# Designing a binder against a nuclear transport factor 2 family protein from unclassified Nostoc

Target, nuclear transport factor 2 family protein: MANIRELMTTYYKSGTERDWSTWLSLLDDKIIVDEQLAGHLEGIESMRTLSKNLVKHYSKFEIKPTYMIVEGDEVCTAWVIDAITDTGVPIHAVGANFCRFQDNKIVYMQNFHDTIPFASDTAYKKLRH

Starting binder, the first template: MDEELVEKLKEKFLVKEIFYFPKFGMFFVKRYFPTEEAYEKFKEAIEEEVAKVEKAKVFVLRIGPEELSPEEVEEIERRDKEAAS

Structure prediction before any mutation:
């Protein structure tokens, strides 16, 4: 049986390394995501689109967990983003993520984060779509 | 206990939204700060308040003024200005 902490760690590692095959493999096909700036998303295809936009608009998008607590099938993670836009602008932001797992797949995700580091970033506005 | 604490913190600290996960003991607080000094003072004060709750931890998330009404921005700036030296 896979450890939820290990699965969640893999999620952040694969996203940072742009290993989208691994990243998407952790998601349920009918995943529901409440992302602070992208809004409500349904289904794995919306997450596939998000991954493409991250590649298009950022030369680096590193998400590092700094504090993680697992309780049953749920996990809450505090994290730091270190990113570089496609125009070379560095971004540093703090945030958090809540995930619920079922059958070793993420079925629900909620993200919250600093928005000020992204306020002047036109690439960030494009992730919303 | 939890909902009363959340509402108390919202009023005391002029916080738009608090995401409290009692299962994890984690508070995520979203607030606008007009200055770095206001942010640092707020962080210190709310961390002290949340520390009264066993195994609780607070994370302060910064938002821009455009996420608030003009009235909310004015109240925060007034309160934070009064607290500044």
């Amino acid at each position: 049986m896979a450890n939820i902490r290990e699965l969640m760690t893999t999620y952040y590692k694969s996203g940072t390394e742009r290993d989208w095959s691994t990243w998407l493999s952790l998601l349920d096909d009918k995943i529901i995501v409440d992302e602070q700036l992208a809004g409500h998303l349904e289904g794995i295809e919306s997450m596939r689109t998000l991954s493409k936009n991250l590649v298009k608009h950022y030369s680096k998008f590193e998400i590092k967990p700094t504090y993680m607590i697992v309780e049953g099938d749920e996990v809450c993670t505090a994290w730091v983003i270190d990113a570089i836009t496609d125009t070379g602008v560095p971004i540093h932001a703090v945030g958090a993520n809540f995930c619920r797992f079922q059958d070793n797949k993420i079925v629900y995700m909620q993200n919250f984060h600093d928005t000020i580091p992204f306020a002047s970033d036109t690439a960030y506005k494009k992730l919303r779509h | 206990m939890d909902e009363e604490l959340v509402e108390k913190l919202k009023e005391k600290f002029l916080v738009k939204e608090i995401f409290y996960f009692p299962k994890f003991g984690m508070f995520f607080v979203k607030r606008y700060f007009p200055t770095e000094e206001a942010y640092e003072k707020f962080k210190e004060a709310i961390e002290e308040e949340v520390a009264k709750v066993e195994k609780a931890k607070v994370f302060v998330l910064r938002i821009g003024p455009e996420e608030l009404s003009p009235e909310e921005v004015e109240e925060i700036e007034r309160r934070d200005k009064e607290a500044a030296s």

Every structure here is a computed model, and every verdict on binding comes from a prediction about the modelled interface, not from a measurement.

## The middle strand and its neighbors

Label the Phe28His mutant, a single mutation in the binder's second strand, as gain, loss, or neutral with respect to binding.

Result: Loss, by prediction, so the template stays as it was. In the template, Phe28 lies against the target's Cys76 and Ala96, a small greasy patch. With His28 the model no longer settles on a reliable placement for the binder. A likely reason is polarity: histidine is more polar than phenylalanine and gives up more by being buried against nonpolar neighbors.

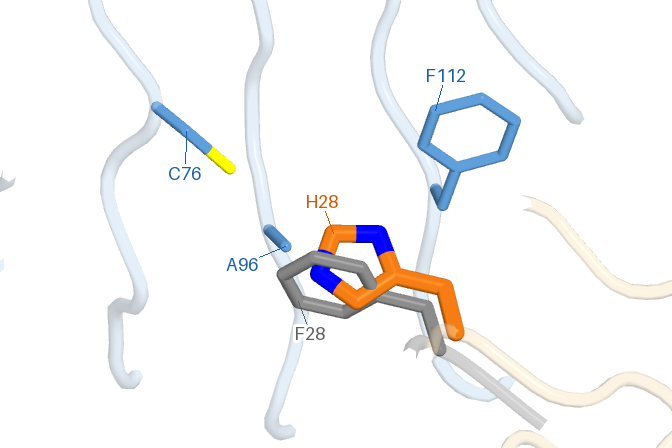
Close-up of Phe28His, with the old side chain in gray, the new one in orange and the target's Cys76, Ala96 and Phe112 in blue. Each close-up shows one of several predicted models, with close polar atoms joined by dashes; the discussion ignores those that don't recur across predictions.

Can you tell whether predicted binding gets better or worse with the Lys30Arg + Lys57Pro + Leu61Ser mutant? Residue 30 is in the second strand, 57 and 61 in the third.

Result: Worse, most likely, and the template is unchanged. Leu61 had been the busiest of the three, resting on the target's Val94, Phe112 and His113. Lys57 lay along Tyr67, while Lys30 only grazed Gln36. None of these contacts can be trusted in the mutant's model. Proline fits poorly inside a strand and serine offers little greasy surface, so either could plausibly contribute, but the three mutations were made together and the blame can't be divided.

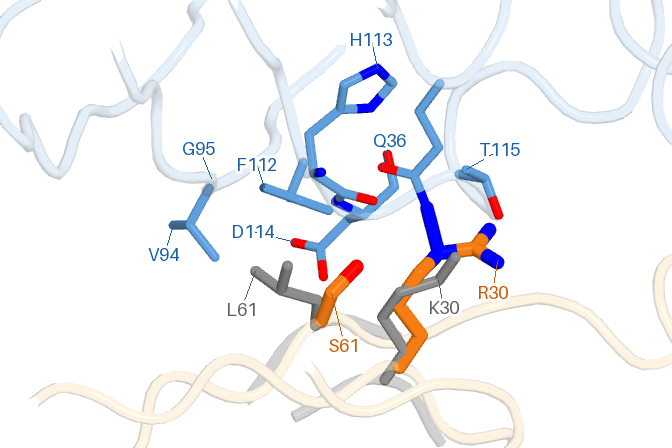
Close-up of Leu61Ser and Lys30Arg, with the target's Gln36, Val94, Gly95, Phe112, His113, Asp114 and Thr115.

Is Met26Phe + Lys30Ala + Leu61His expected to enhance affinity or reduce it? Positions 26 and 30 are in the second strand, and 61 is in the third.

Result: Expected to reduce it. The template carries on without these mutations. Met26 had covered the target's Tyr67 and Cys76, and Leu61 had its contacts with Val94, Phe112 and His113; the mutant has no dependable pose in which to look for replacements. Swapping leucine for the more polar histidine may be part of the problem, though this mutant can't single it out.

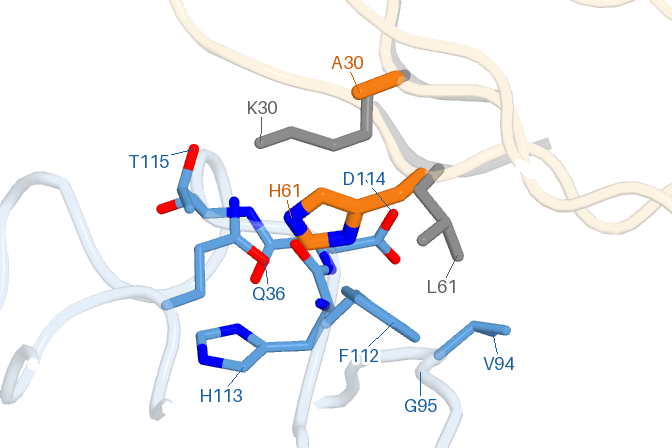
Close-up of Leu61His and Lys30Ala, the mutant laid onto the earlier design's pose, with the target's Gln36, Val94, Gly95, Phe112, His113, Asp114 and Thr115.

## The loop after the first strand

Does Phe24Asn + Leu61Arg + Arg62Leu make the modelled association less stable? Residue 24 sits in the loop between the first two strands, and 61 and 62 are neighbors in the third strand.

Result: Yes, it is predicted to become less stable, and the template holds. Phe24 had touched a wide stretch of the target: Ile69, Glu71, Glu74, Val75, Cys76 and Phe98. Arg62 had contributed through its backbone, with hydrogen bonds to Asp114 and Thr115. The mutant's pose is too uncertain to say what survives. Putting a charged arginine where Leu61 met mostly greasy surface is one plausible cost, but again the mutations are tangled together.

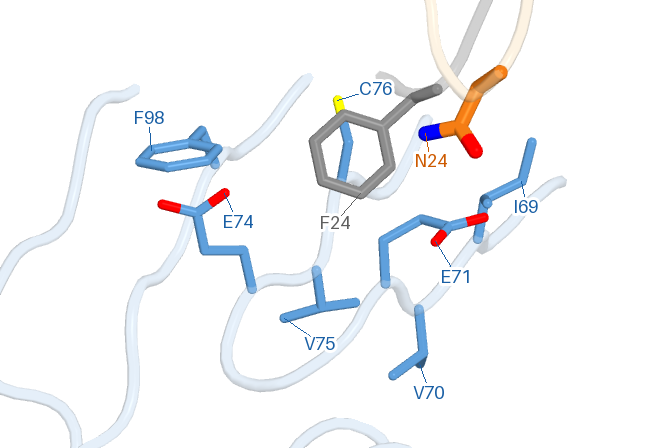
Close-up of Phe24Asn, the mutant laid onto the earlier design's pose, with the target's Ile69, Val70, Glu71, Glu74, Val75, Cys76 and Phe98.

Would Lys23His, a single mutation in the same loop, hurt how this binder sticks to the target?

Result: Yes, it's predicted to hurt, so Lys23 remains in the template. Lys23 lies against the target's Glu71 and forms a salt bridge with Glu74. No trustworthy pose remains with His23. Histidine is mostly uncharged at neutral pH, so it probably answers these acids less well than lysine's full positive charge.

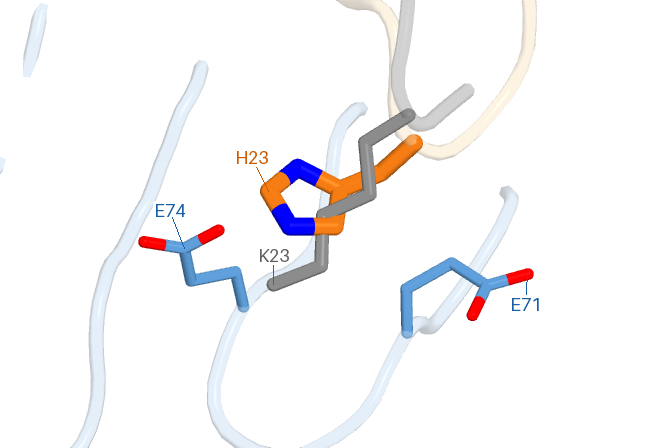
Close-up of Lys23His, the mutant laid onto the earlier design's pose, with the target's Glu71 and Glu74.

## The first strand

Label the Phe21Leu mutant, changed in the binder's first strand, as gain, loss, or neutral with respect to binding.

Result: Neutral, by prediction; the mutation is not carried forward. Phe21 touches the target's Cys76, Phe98 and Phe112. Leu21 keeps the first two and loses Phe112. Leucine is smaller but still greasy, which may be why so little changes.

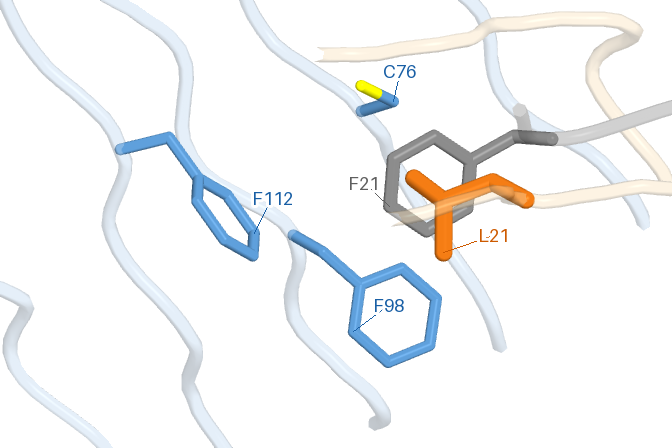
Close-up of Phe21Leu, with the target's Cys76, Phe98 and Phe112.

## Back to the loop, beside the target's acids

Is predicted binding better or worse with Phe24Thr, a single mutation in the loop after the first strand?

Result: Better, most likely, and Thr24 enters the template. The new side chain touches less of the target than phenylalanine did: it keeps Ile69, Val75 and Cys76 but drops Glu71, Glu74 and Phe98. Next door, Lys23 now pairs with Asp73 instead of Glu74, while still resting against Glu74. Farther off, Glu67 loses a hydrogen bond to Thr115. One inference is that a small, partly polar side chain suits a spot where greasy and acidic residues meet, better than a large aromatic ring does.

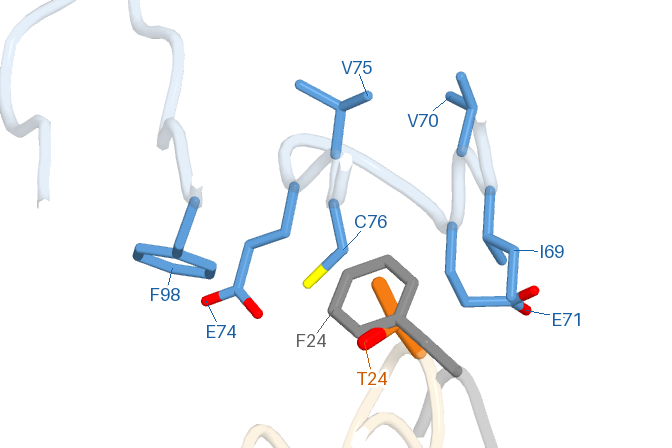
Close-up of Phe24Thr, with the target's Ile69, Val70, Glu71, Glu74, Val75, Cys76 and Phe98.

Is Lys23Tyr, next to the new Thr24, expected to enhance affinity or reduce it?

Result: Expected to reduce it, and by a large margin. The template keeps Lys23, which touches Glu71 and Glu74 and forms a salt bridge with Asp73. Tyrosine carries no positive charge to set against these three acids, which probably explains much of the fall; the model finds no convincing pose for the mutant.

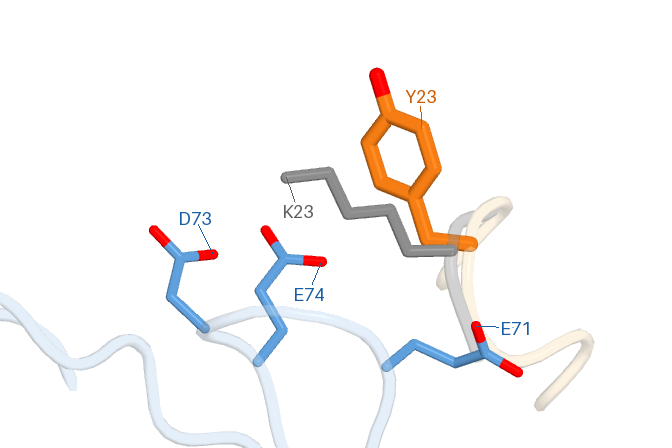
Close-up of Lys23Tyr, with the target's Glu71, Asp73 and Glu74.

Does Lys23Arg make the modelled association less stable?

Result: No, it is predicted to become more stable, and Arg23 joins the template. Arginine keeps the positive charge and does more with it: salt bridges with both Asp73 and Glu74, plus a hydrogen bond from its side chain to the backbone of Glu71. Thr24 loses its contact with Val75 along the way. The extra polar contacts are the likeliest source of the gain.

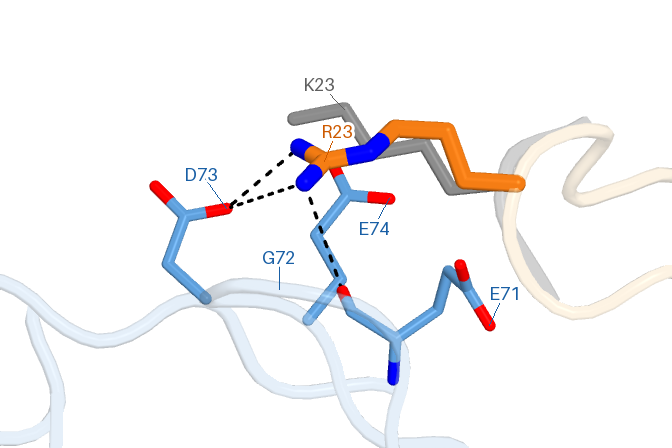
Close-up of Lys23Arg, with the target's Glu71, Gly72, Asp73 and Glu74.

## The second strand and the loop again

Would Lys30His, in the second strand, hurt how this binder sticks to the target?

Result: No, likely no real effect, and the template keeps Lys30. The lysine only grazes Gln36, whereas His30 rests on both Gln36 and Phe112. Nearby, Phe59 trades Tyr67 for Val94, Gly95 and Ala96. More contacts, then, but no predicted benefit, and the contacts don't show why.

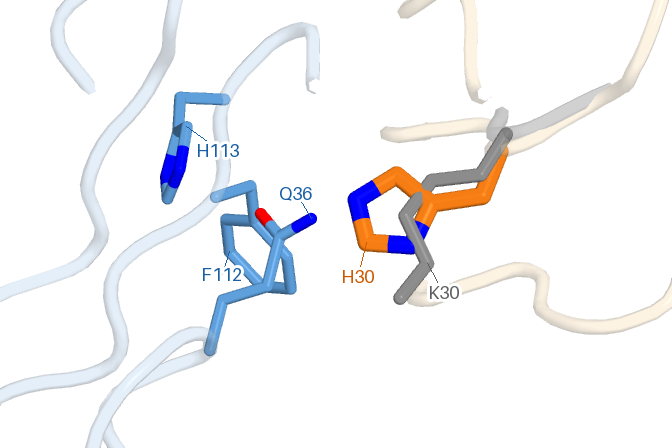
Close-up of Lys30His, with the target's Gln36, Phe112 and His113.

Label the Arg23Ile mutant, back in the loop, as gain, loss, or neutral with respect to binding.

Result: Loss, and a large one, by prediction. Arg23 stays in the template. Isoleucine can't form the salt bridges with Asp73 and Glu74 or the side-chain hydrogen bond to Glu71's backbone, and the pose becomes unreliable. Leaving a greasy side chain among acids is the probable cause.

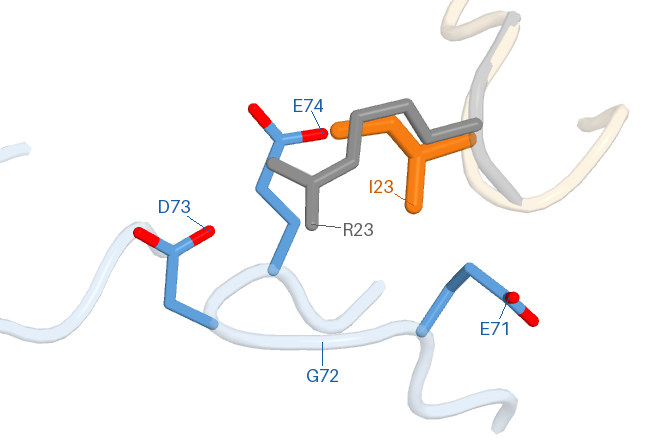
Close-up of Arg23Ile, the mutant laid onto the earlier design's pose, with the target's Glu71, Gly72, Asp73 and Glu74.

## Across all three strands

Does predicted binding get better or worse with the Phe19Trp + Arg23Asn + Lys57Trp mutant? The mutations fall in the first strand, the loop and the third strand.

Result: Worse, most likely, so the template is unchanged. Trp19 still meets Phe112, just as Phe19 did. Asn23 still touches Glu71 and Glu74 and hydrogen-bonds to Glu74, but both salt bridges are gone. Trp57 moves from Tyr67 to Ile69. The lost charge at position 23 is a reasonable suspect, though the mutant doesn't isolate it.

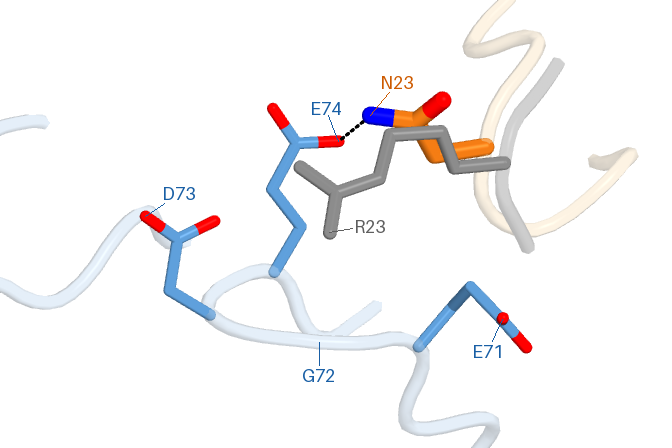
Close-up of Arg23Asn, with the target's Glu71, Gly72, Asp73 and Glu74.

Is Phe21Lys + Lys30His + Leu61Ile, with one mutation in each strand, expected to enhance affinity or reduce it?

Result: Expected to enhance it, and all three mutations enter the template. Lys21 keeps Phe21's contacts with Cys76 and Phe98, and exchanges Phe112 for a hydrogen bond to Gln110. His30 rests on Phe112. Ile61 holds on to Phe112 and His113 but leaves Val94 and Gly95. Since Lys30His alone made no real difference on this same template, the gain probably needs Phe21Lys, Leu61Ile or some combination.

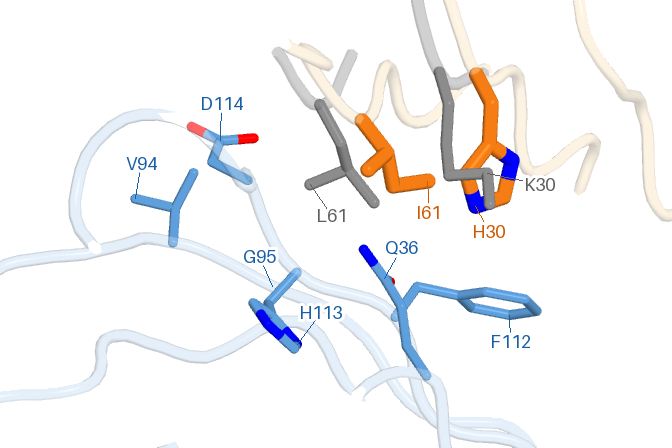
Close-up of Leu61Ile and Lys30His, with the target's Gln36, Val94, Gly95, Phe112, His113 and Asp114.

Does Lys21Leu + Arg23His + Ile61Trp make the modelled association less stable?

Result: Yes, much less stable, according to the prediction, and the template stands. Lys21's hydrogen bond to Gln110, Arg23's salt bridge with Asp73 and Ile61's contacts with Phe112 and His113 all lose their reliable pose. The weaker charge of His23 probably contributes, since histidine also did poorly there when tried alone in place of lysine, but the other two mutations may matter too.

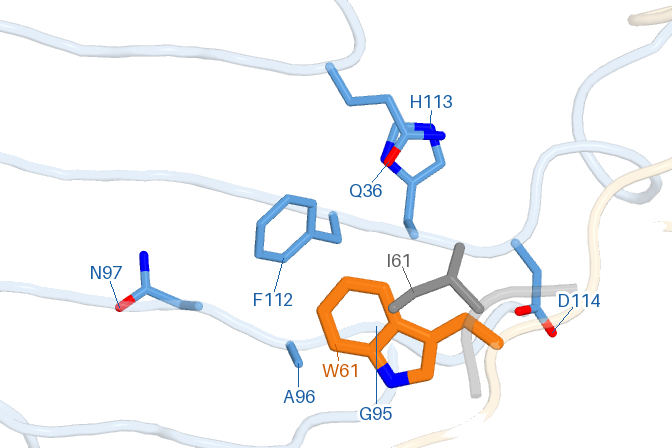
Close-up of Ile61Trp, the mutant laid onto the earlier design's pose, with the target's Gln36, Gly95, Ala96, Asn97, Phe112, His113 and Asp114.

## The loop after the third strand

Would Glu67Thr hurt how this binder sticks to the target?

Result: Yes, it's predicted to hurt, and Glu67 is kept. In the current template, Glu67 forms a salt bridge with the target's Arg128. Thr67 finds no steady partner. Threonine has no charge to offer an arginine, which likely accounts for the loss.

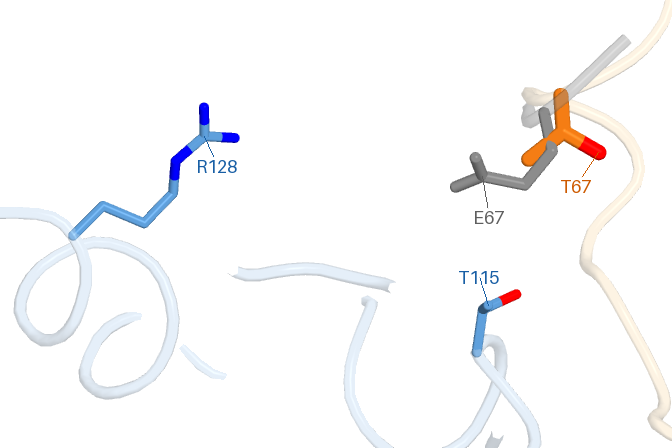
Close-up of Glu67Thr, with the target's Thr115 and Arg128.

## The first helix

Label the Lys8Glu mutant, changed in the binder's first helix, as gain, loss, or neutral with respect to binding.

Result: Gain, by prediction, and Glu8 enters the template. Neither Lys8 nor Glu8 has a steady contact with the target, so the interface doesn't explain the improvement. The mutation reverses a charge, but how that helps is left open.

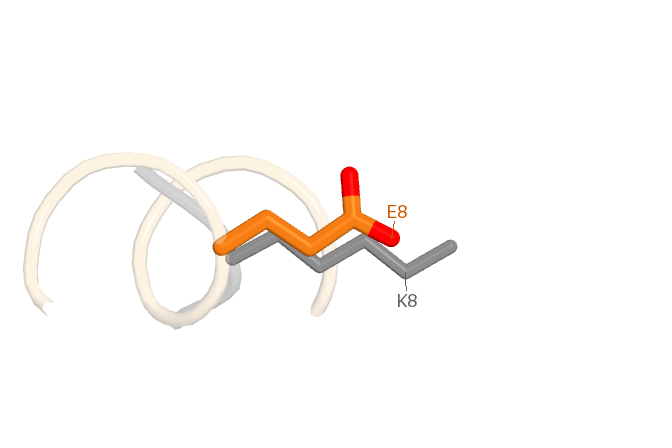
Close-up of Lys8Glu, with no target residue close enough to be drawn.

## The best design

The last template is also the best design overall, and is predicted to bind far better than the starting one. It carries Lys8Glu, Phe21Lys, Lys23Arg, Phe24Thr, Lys30His and Leu61Ile.

Best design: MDEELVEELKEKFLVKEIFYKPRTGMFFVHRYFPTEEAYEKFKEAIEEEVAKVEKAKVFVIRIGPEELSPEEVEEIERRDKEAAS

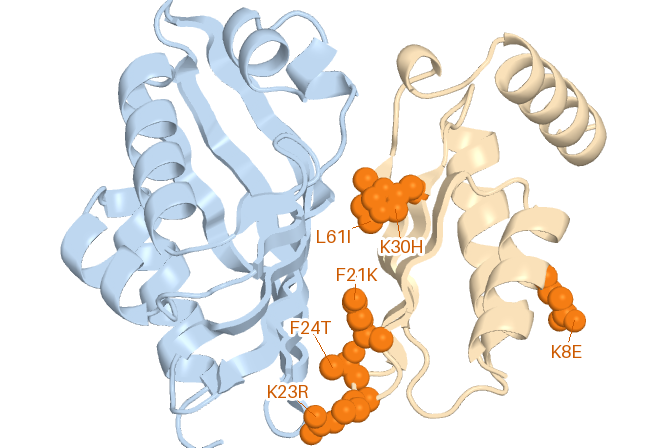
The whole final complex, with the target in pale blue, the binder in pale orange and the side chains that differ from the start as orange spheres.

## What this target wants from a binder

The clearest lesson is at position 23, facing the target's Glu71, Asp73 and Glu74. The predictions favor a full positive charge there, with arginine ahead of lysine. Tyrosine and isoleucine fare very badly, histidine does poorly, and asparagine appears only in a losing combination. Next to it, position 24 favors small, partly polar threonine over phenylalanine.

The strands cover a greasier surface built around Cys76, Ala96, Phe98 and Phe112. Phenylalanine is favored over histidine at 28. Position 21 is more tolerant: leucine matches phenylalanine, and lysine, which can also reach Gln110, belongs to a winning combination. At 61, leucine and isoleucine appear in the favored designs, while serine, histidine, arginine and tryptophan appear only in losing combinations, so the preference for a medium-sized greasy side chain is likely but not isolated.

At the edge of the site, position 67 favors glutamate, which can pair with Arg128. Position 30 seems to matter little, at least between lysine and histidine. Position 8 is a reminder that a predicted gain can come from outside the interface, for reasons the contacts don't reveal.

Against this target, then, the predictions favor matching charge to charge at the rim and keeping greasy side chains over the greasy center. What they most disfavor is taking the positive charge away from the acidic patch.